A tyrosine flanked by a glycine and an aspartate marked one loop of the site on the target, phage tail protein E from Cloacibacillus. The binder was an antibody Fv. No design here was made or assayed; structures and binding effects alike were computed.

Target sequence: MNGEKIIKLAEPVTVGSKTVTELRIRPLKAKHLRGIKIGYDGIEMDALLDLASKITGELPTVIDELSPEDLKALGVAVSDFLPFGAIMGGKQPSAT

Starting binder: VH: EVQLQQSGPELEKPGASVKISCMASGYEPLGTYINWVKQSNGKSLEWIGNIHPGDGRTRYNQKFKDKATLTVDKSSSTAYMQLKSLTSEDSAVYYCAREILLFGLPLGMDYWGQGTSVTVSS VL: DIVMTQSPATLSVTPGDRVSLSCRASQSIGIDFHWYQQKSHESPRLLIKYNLPTNIPSRFSGSGSGSDFTLSINSVEPEDVGVYYCQNDNKYSSTFGSGTKLEIK

In silico complex, binder last:
Amino acid sequence: MNGEKIIKLAEPVTVGSKTVTELRIRPLKAKHLRGIKIGYDGIEMDALLDLASKITGELPTVIDELSPEDLKALGVAVSDFLPFGAIMGGKQPSAT
Amino acid sequence: EVQLQQSGPELEKPGASVKISCMASGYEPLGTYINWVKQSNGKSLEWIGNIHPGDGRTRYNQKFKDKATLTVDKSSSTAYMQLKSLTSEDSAVYYCAREILLFGLPLGMDYWGQGTSVTVSS
Amino acid sequence: DIVMTQSPATLSVTPGDRVSLSCRASQSIGIDFHWYQQKSHESPRLLIKYNLPTNIPSRFSGSGSGSDFTLSINSVEPEDVGVYYCQNDNKYSSTFGSGTKLEIK
Repeated sequence: MNGEKIIKLAEPVTVGSKTVTELRIRPLKAKHLRGIKIGYDGIEMDALLDLASKITGELPTVIDELSPEDLKALGVAVSDFLPFGAIMGGKQPSAT
Repeated sequence: EVQLQQSGPELEKPGASVKISCMASGYEPLGTYINWVKQSNGKSLEWIGNIHPGDGRTRYNQKFKDKATLTVDKSSSTAYMQLKSLTSEDSAVYYCAREILLFGLPLGMDYWGQGTSVTVSS
Repeated sequence: DIVMTQSPATLSVTPGDRVSLSCRASQSIGIDFHWYQQKSHESPRLLIKYNLPTNIPSRFSGSGSGSDFTLSINSVEPEDVGVYYCQNDNKYSSTFGSGTKLEIK
């Protein structure tokens, strides 16, 4: 697996003098998954927001201005890089 | 190698009940759920409901809430659908299908069982 | 209740043709939308989710937002014969379209 995914924004984002019309999503690395937890409802949207700045290289202020539809598209694109079992580090949680 | 293995064909009389199984393997079930889908006449697809194997939560299509009961046995990684009070209209192929929920987004039914044919004859 | 209307019901094509399959939702669903392919005697297969391809041939693509959606095949191959279903999918419920049968003439 290699190569970036590119998401063209339905609603471009302008922050200061910069206008962002697309997001380039880099392949995930282990450092990007640090601190992410998976529960019965999967991974929460807040985790996507935290991850998005890291993997696109865009500032949080740009990510915070994404339309709901563009954020959803970002989440789906990122999901293809997240093999579900690998996030848990291969260990099964203990009953606690 | 995600697999969903369903139980074999069923032939039943009107008024009977049937229980179809769907054994899941090859993946971690956390963050996933099992959907059940009815296919009538080889074409019509209808969502029956889903069940989360981790905690047993269910959702049902209102049309099927008095017809189908979804359960799970976590120790065997097997989901079940019971159809009660069978009529000829229940004759169909029934599928189980996995779906991942991630970032609050259902990601589509990415793996399906092979289907279970149910025939109700008078 | 959301109704998914697919057209045409049957599409007869020659290999190499570029085709478009249409799906319309009875109300706006944003991009909460998937495409499936079902070949004869097989289970359905997820092709496109939220207009993004899964692990499928590059000739398939999805587009649309709101209530009008299109599945495109830019050069049909004989193995593409089957029925294509659209689906509205959200965390509360799911609704399938009636299907478009793709066949080779």

Numbering ran sequentially along each chain. HC and LC mark the binder's heavy and light chains, and unprefixed residues belong to the target. At the start, the HC loops met the target loop around Tyr40, with HC Leu102 and HC Phe103 of CDR-H3 lying between Ile43 and the helix running from Glu69 to Asp80. The LC met that same helix. Each mutant was built on and compared with the running best, initially the starting binder.

With glutamine in place of LC Asp32, predicted affinity for the target fell. This CDR-L1 aspartate had formed a salt bridge with Lys72, which a neutral amide cannot do. The mutant had no reliable pose, so the lost charge was a likely but unconfirmed cause.

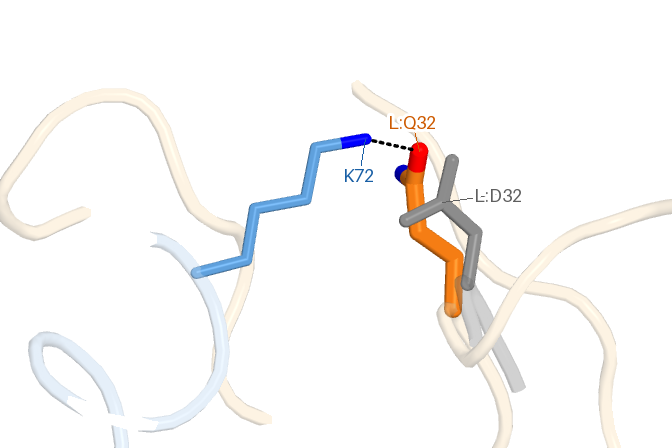
Glutamine (orange, new) in place of LC Asp32 (gray, old), with the target's Lys72 (blue). Here and below, any dashes link polar atoms that lie close in one sampled model; some don't hold up in repeat predictions, and the text doesn't count them.

Histidine in place of HC Leu30, isoleucine in place of HC His52 and tyrosine in place of HC Leu105 together weakened predicted binding. HC Leu30 had rested against Ile38 through Tyr40, HC His52 had hydrogen-bonded to the Tyr40 backbone, and HC Leu105 had touched Lys72 and Gly75. Isoleucine's side chain cannot hydrogen-bond, but the pose was uncertain and no single substitution could be blamed.

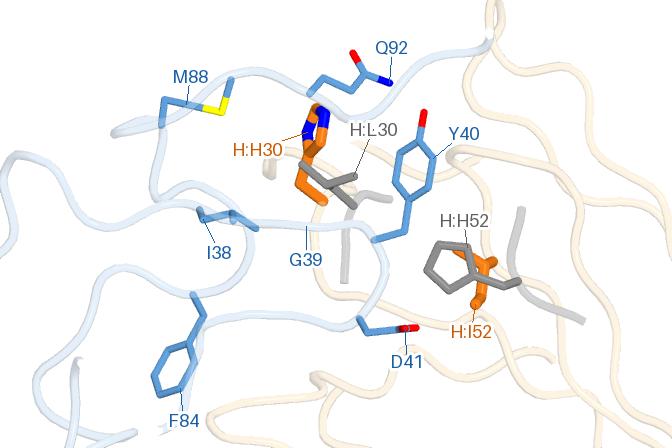
Histidine in place of HC Leu30 and isoleucine in place of HC His52, with Ile38 through Asp41.

Under phenylalanine in place of HC Leu102 and serine in place of HC Leu107, computed affinity went down sharply. HC Leu102 had nestled among Ile43, Ser79, Leu82 and Phe84, a largely hydrophobic pocket, while HC Leu107 had only grazed Ser79. No dependable pose emerged to explain the loss.

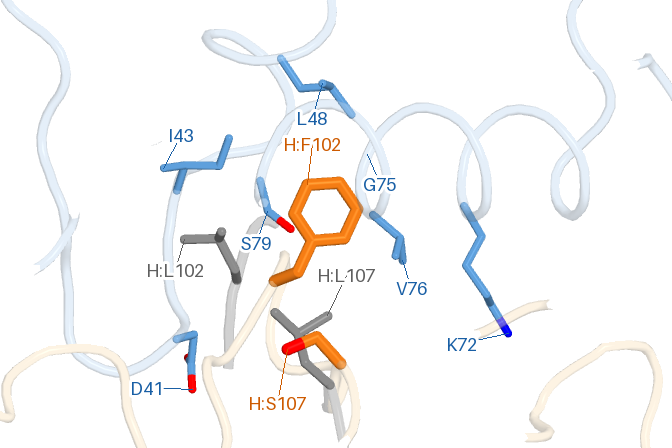
Phenylalanine in place of HC Leu102 and serine in place of HC Leu107, with Ile43, Gly75 and Ser79.

When arginine was put in place of LC Leu52, predicted affinity rose, and this mutant became the running best. Like the leucine, the CDR-L2 arginine lay against Val76 and Ala77, as its long aliphatic stem allows. It also brought a positive charge near Lys5, normally a penalty, so the contacts did not explain the gain.

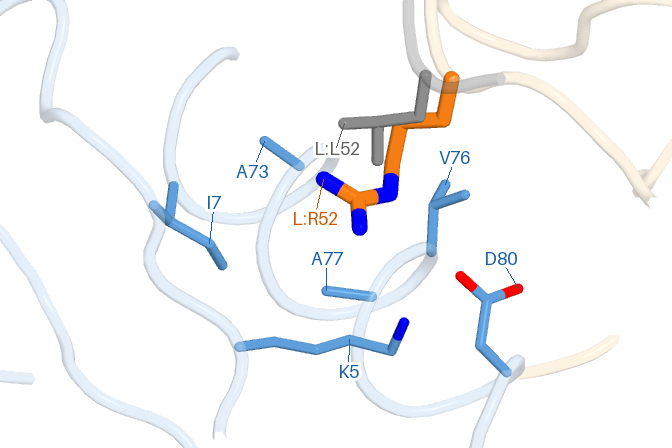
Arginine in place of LC Leu52, with Lys5, Val76, Ala77 and Asp80.

Given serine in place of HC Gly54, tyrosine in place of HC Leu101 and phenylalanine in place of HC Leu102, affinity was predicted to decrease. The serine met Tyr40 and the tyrosine kept the contact with Asp41, but the phenylalanine exchanged Phe84 for Gly75 and Val78. The pose moved, and despite new hydrogen bonds to Asp41, HC Arg57 lost its salt bridge there and HC Phe103 left Val78 and Leu82. The added bulk may have unseated CDR-H3.

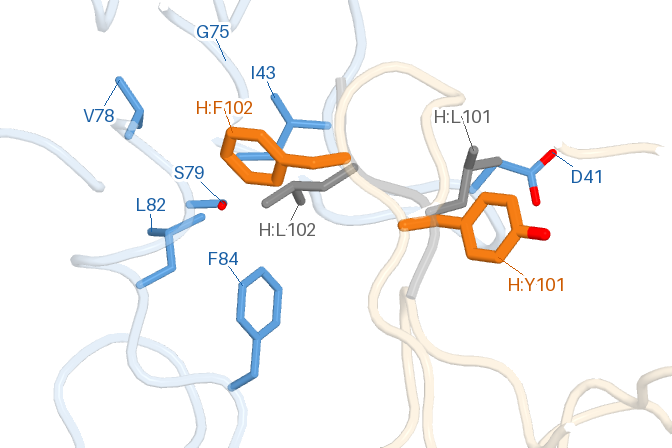
Phenylalanine in place of HC Leu102 and tyrosine in place of HC Leu101, with Asp41, Ile43 and Phe84.

With leucine in place of HC Arg57, methionine in place of HC Leu102 and tyrosine in place of LC Ile31, modelled affinity fell. Leucine gave up the Asp41 salt bridge, methionine missed Phe84, and tyrosine only brushed Glu69 where isoleucine had lain against Glu69 and Lys72. LC Ser65 also lost its hydrogen bond to Glu69. Any of these losses could have mattered.

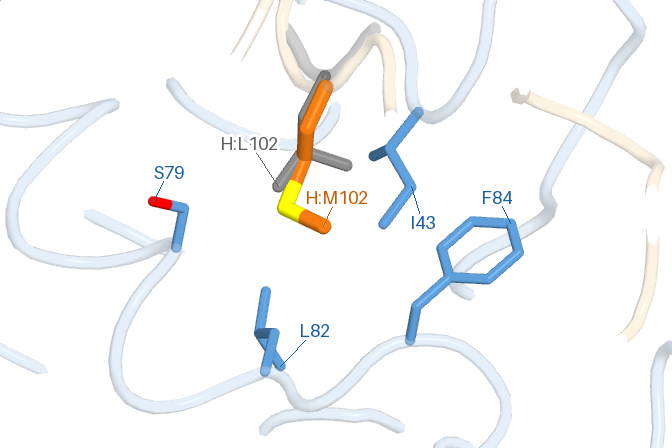
Methionine in place of HC Leu102, with Ile43, Ser79, Leu82 and Phe84.

Tyrosine in place of HC Pro29 and proline in place of HC Leu30 strengthened predicted binding, and both were carried forward. HC Pro29, in CDR-H1, had made no lasting contact. The tyrosine reached Ile38, Gly42, Ile43, Phe84 and Met88 and hydrogen-bonded to the Ile43 backbone, while HC Pro30 retained Ile38 and Gly39. HC Gly31 lost its backbone bond to Gly39, and HC Gly54 gained one to Tyr40. A ring with a polar tip plausibly suited this hydrophobic patch, although the pair was never separated.

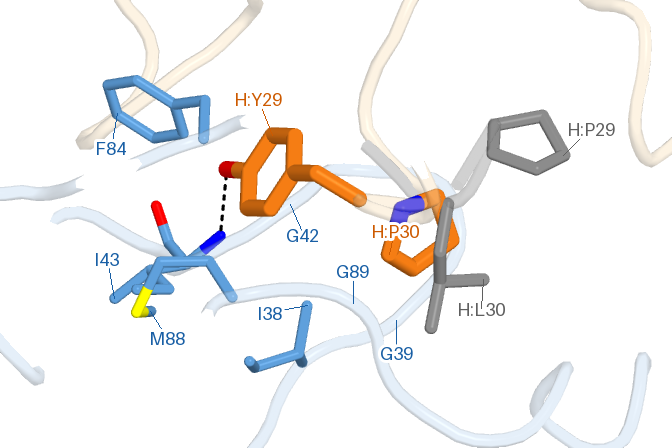
Proline in place of HC Leu30 and tyrosine in place of HC Pro29, with Ile38, Ile43, Phe84 and Met88.

Under glutamine in place of HC Tyr27, aspartate in place of HC Gly104 and leucine in place of HC Pro106, computed affinity went up, giving a new running best. The aspartate pressed against Met45, which glycine had only skimmed, but sat near the like-charged Glu44. Neither other new residue held a contact, and HC Pro30 slipped off Gly39. The contacts left the gain largely unexplained.

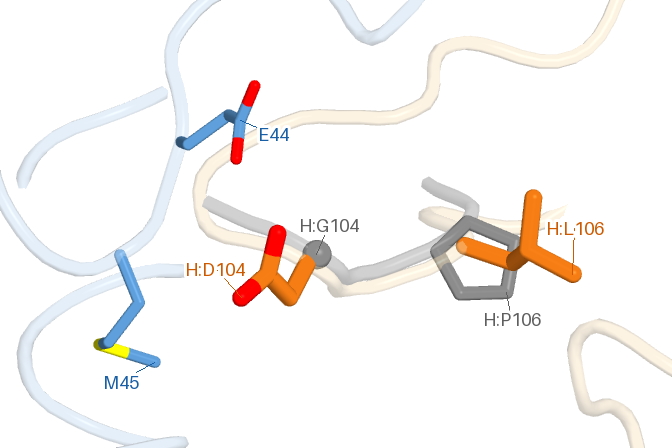
Aspartate in place of HC Gly104 and leucine in place of HC Pro106, with Glu44 and Met45.

When phenylalanine was put in place of HC Gly54, predicted affinity held about level, and the running best stood. This CDR-H2 position traded a backbone hydrogen bond with Tyr40 for packing against it, apparently an even exchange.

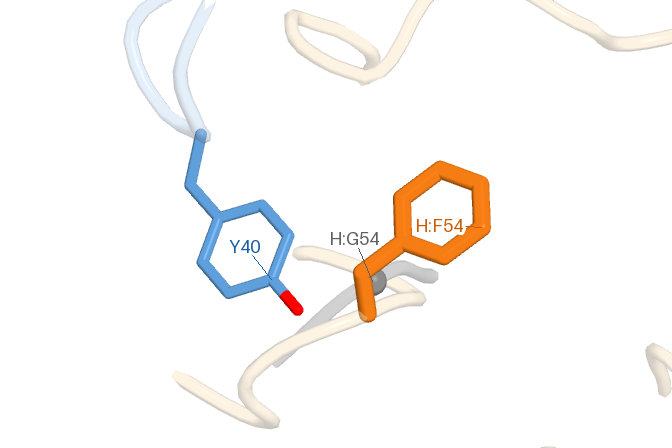
Phenylalanine in place of HC Gly54, with Tyr40.

Given methionine in place of LC Lys49, affinity was predicted to decrease. Both side chains touched Val76 from this framework position, but the distant bond between HC Gly54 and Tyr40 disappeared. The lysine had paired with Asp80 in the starting design, though not in the running best, so a benefit from its charge remained an inference.

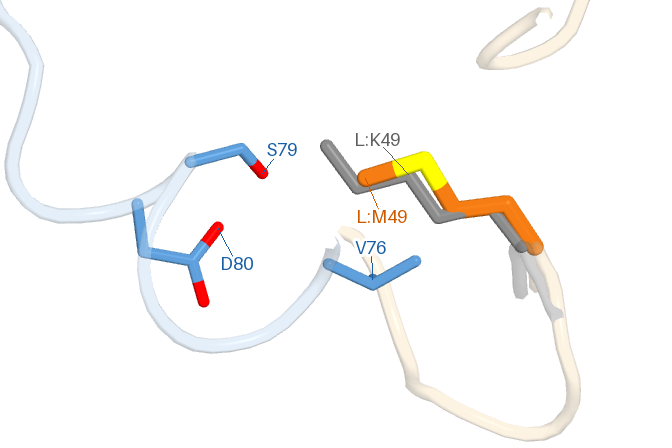
Methionine in place of LC Lys49, with Val76, Ser79 and Asp80.

With tyrosine in place of LC Phe33, modelled affinity stayed roughly where it was. Neither ring engaged the target from this CDR-L1 position, so the added hydroxyl had no partner there.

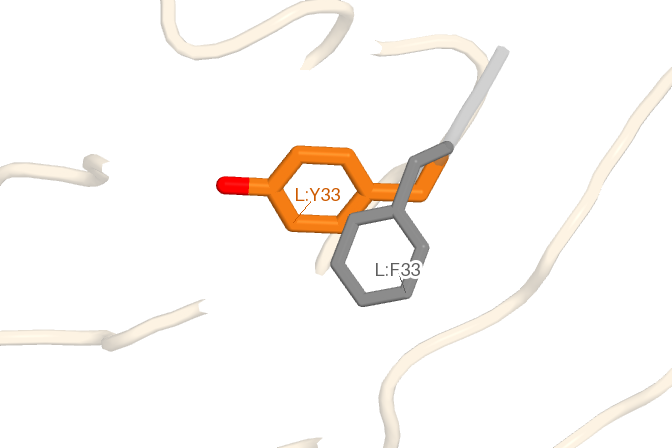
Tyrosine in place of LC Phe33, with no target residue near enough to draw.

Valine in place of HC Ile100, histidine in place of HC Leu102 and asparagine in place of LC Tyr50 greatly weakened predicted binding. The shorter valine lost Phe84, while the asparagine kept Val76. Histidine left Ser79 and Phe84 and bonded to the Ile43 backbone, and in the shifted pose HC Tyr29 lost its hold on Gly42 and Ile43. New polar contacts with Asp41 and Asp80 apparently could not repay the lost packing.

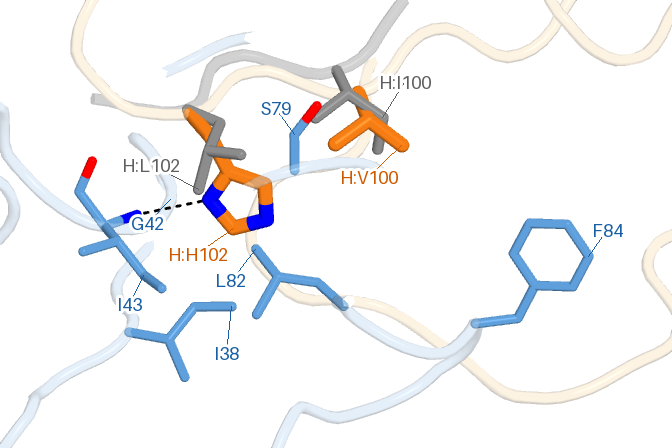
Histidine in place of HC Leu102 and valine in place of HC Ile100, with Ile43, Leu82 and Phe84.

Under phenylalanine in place of HC Gly54 and tyrosine in place of LC Phe33, computed affinity held about steady. Each behaved as it had alone, the first lying against Tyr40 and the second making no contact. HC Pro30 picked up Pro93 while HC Tyr29 let go of Met88.

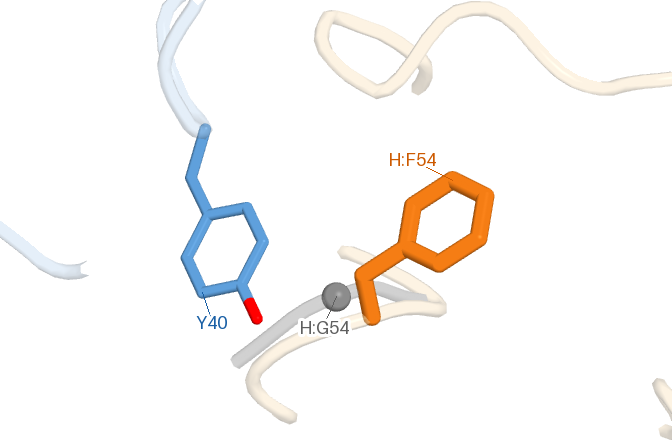
Phenylalanine in place of HC Gly54, with Tyr40.

When phenylalanine alone was put in place of HC Leu102, predicted affinity fell steeply. The ring kept all of leucine's partners and added Leu48, Gly75 and Val78. However, HC Tyr29 lost both its packing and its hydrogen bond at Ile43, and HC Gly54 lost its bond to Tyr40. The larger side chain probably gained its contacts at its neighbors' expense.

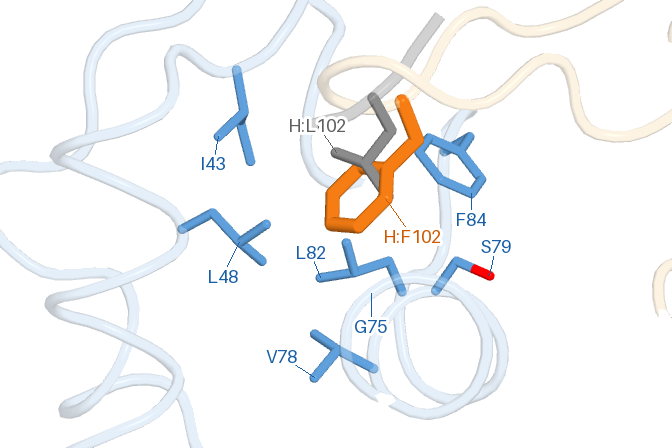
Phenylalanine in place of HC Leu102, with Ile43, Leu48, Val78 and Phe84.

Given leucine in place of HC Pro53 and phenylalanine in place of HC Gly54, affinity was expected to stay much the same. HC position 53 stayed clear of the target, and the phenylalanine again swapped a hydrogen bond for packing at Tyr40. HC Tyr29 lost its packing against Ile43 but kept the backbone bond.

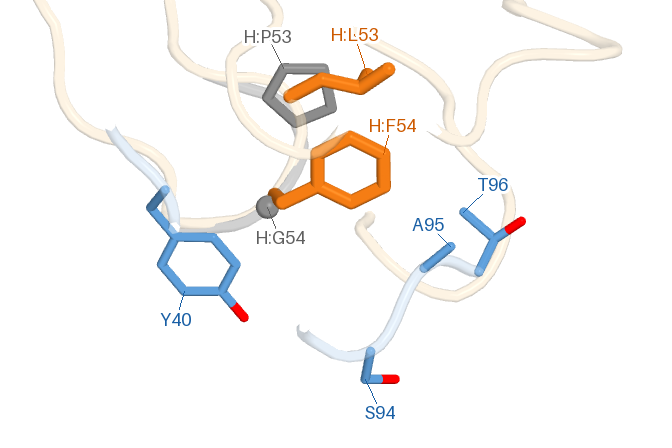
Phenylalanine in place of HC Gly54 and leucine in place of HC Pro53, with Tyr40 and Ser94 through Thr96.

With leucine in place of HC Gln27, isoleucine in place of HC Tyr29 and phenylalanine in place of LC Arg52, modelled affinity fell sharply. HC position 27 still made no contact. Isoleucine, shorter and without a hydroxyl, retained only Met88, and phenylalanine kept Val76 but lost Ala73 and Ala77. The pose shifted, drawing HC Leu102 off Ser79 and Phe84. Losing the tyrosine was a plausible cause, though not an isolated one.

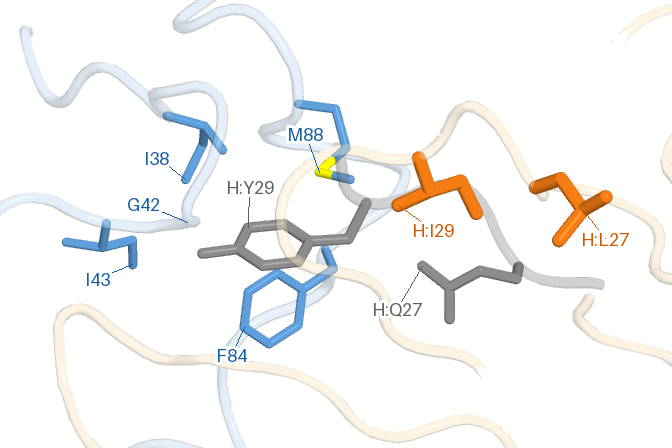
Isoleucine in place of HC Tyr29 and leucine in place of HC Gln27, with Ile38, Ile43, Phe84 and Met88.

Proline in place of HC Gly31 weakened predicted binding. Glycine had lightly touched Gly39 through Gly42. Proline leaned on Ile38 and Gly42, but the pose changed and HC Tyr29 came away from Gly42 and Ile43. CDR-H1 probably needed glycine's small size or flexibility here.

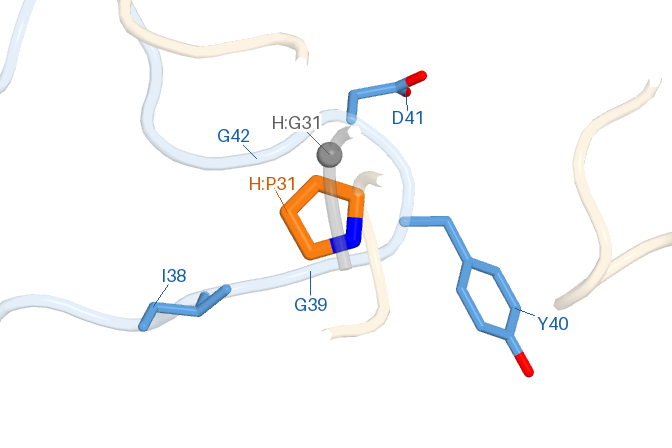
Proline in place of HC Gly31, with Ile38 through Gly42.

Under phenylalanine in place of HC Gly54 and serine in place of LC Tyr92, computed affinity was essentially unchanged. The phenylalanine made its familiar trade at Tyr40, and neither residue at the CDR-L3 position held a target contact.

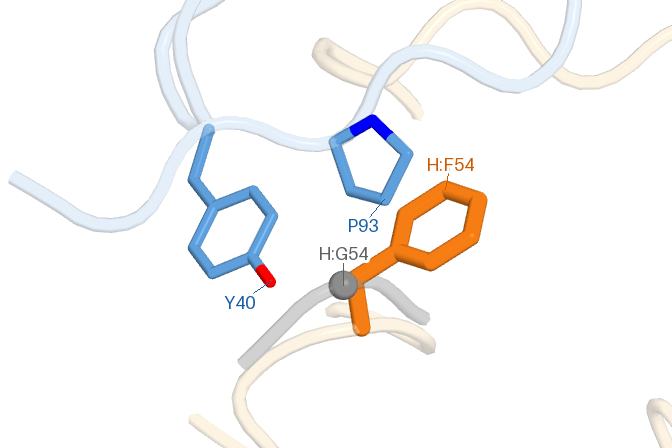
Phenylalanine in place of HC Gly54, with Tyr40 and Pro93.

The overall best carried LC Arg52 with HC Gln27, Tyr29, Pro30, Asp104 and Leu106. It was predicted to bind far better than the starting design, and its interface was modelled with confidence.

Final binder: VH: EVQLQQSGPELEKPGASVKISCMASGQEYPGTYINWVKQSNGKSLEWIGNIHPGDGRTRYNQKFKDKATLTVDKSSSTAYMQLKSLTSEDSAVYYCAREILLFDLLLGMDYWGQGTSVTVSS VL: DIVMTQSPATLSVTPGDRVSLSCRASQSIGIDFHWYQQKSHESPRLLIKYNRPTNIPSRFSGSGSGSDFTLSINSVEPEDVGVYYCQNDNKYSSTFGSGTKLEIK

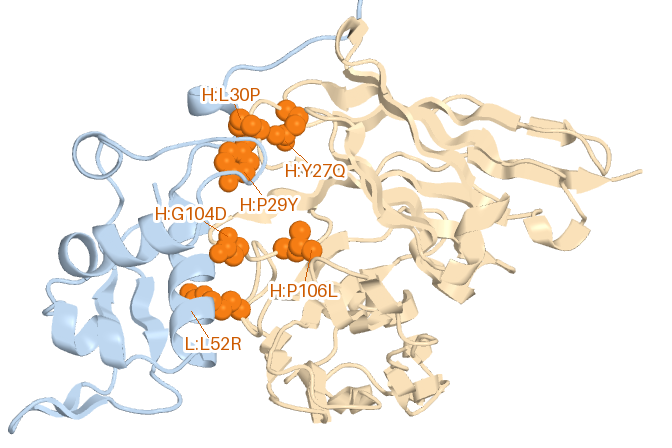
The final complex, with the target pale blue, the binder pale orange and side chains changed from the start as orange spheres.

The predictions favored hydrophobic packing around Ile43 and Phe84, with hydrogen bonds to the Ile43 backbone. That meant tyrosine at HC 29, glycine at HC 31 and leucine at HC 102, which no replacement tried had matched. HC Ile100 against Phe84 and HC Phe103 against Met45 and Leu48 completed this core, though neither was varied alone.

Around the core, the models favored aspartate at LC 32 facing Lys72, lysine at LC 49 and arginine at LC 52 along the helix. The best design also kept HC His52 and HC Arg57 as polar partners for Tyr40 and Asp41. Phenylalanine at HC 54 and changes at HC 53, LC 33 and LC 92 brought no predicted gain. The substitutions to avoid were those that neutralized LC Asp32 or LC Lys49, enlarged HC Leu102, or pulled HC Tyr29 out of its hydrogen bond with Ile43, even when they added contacts of their own.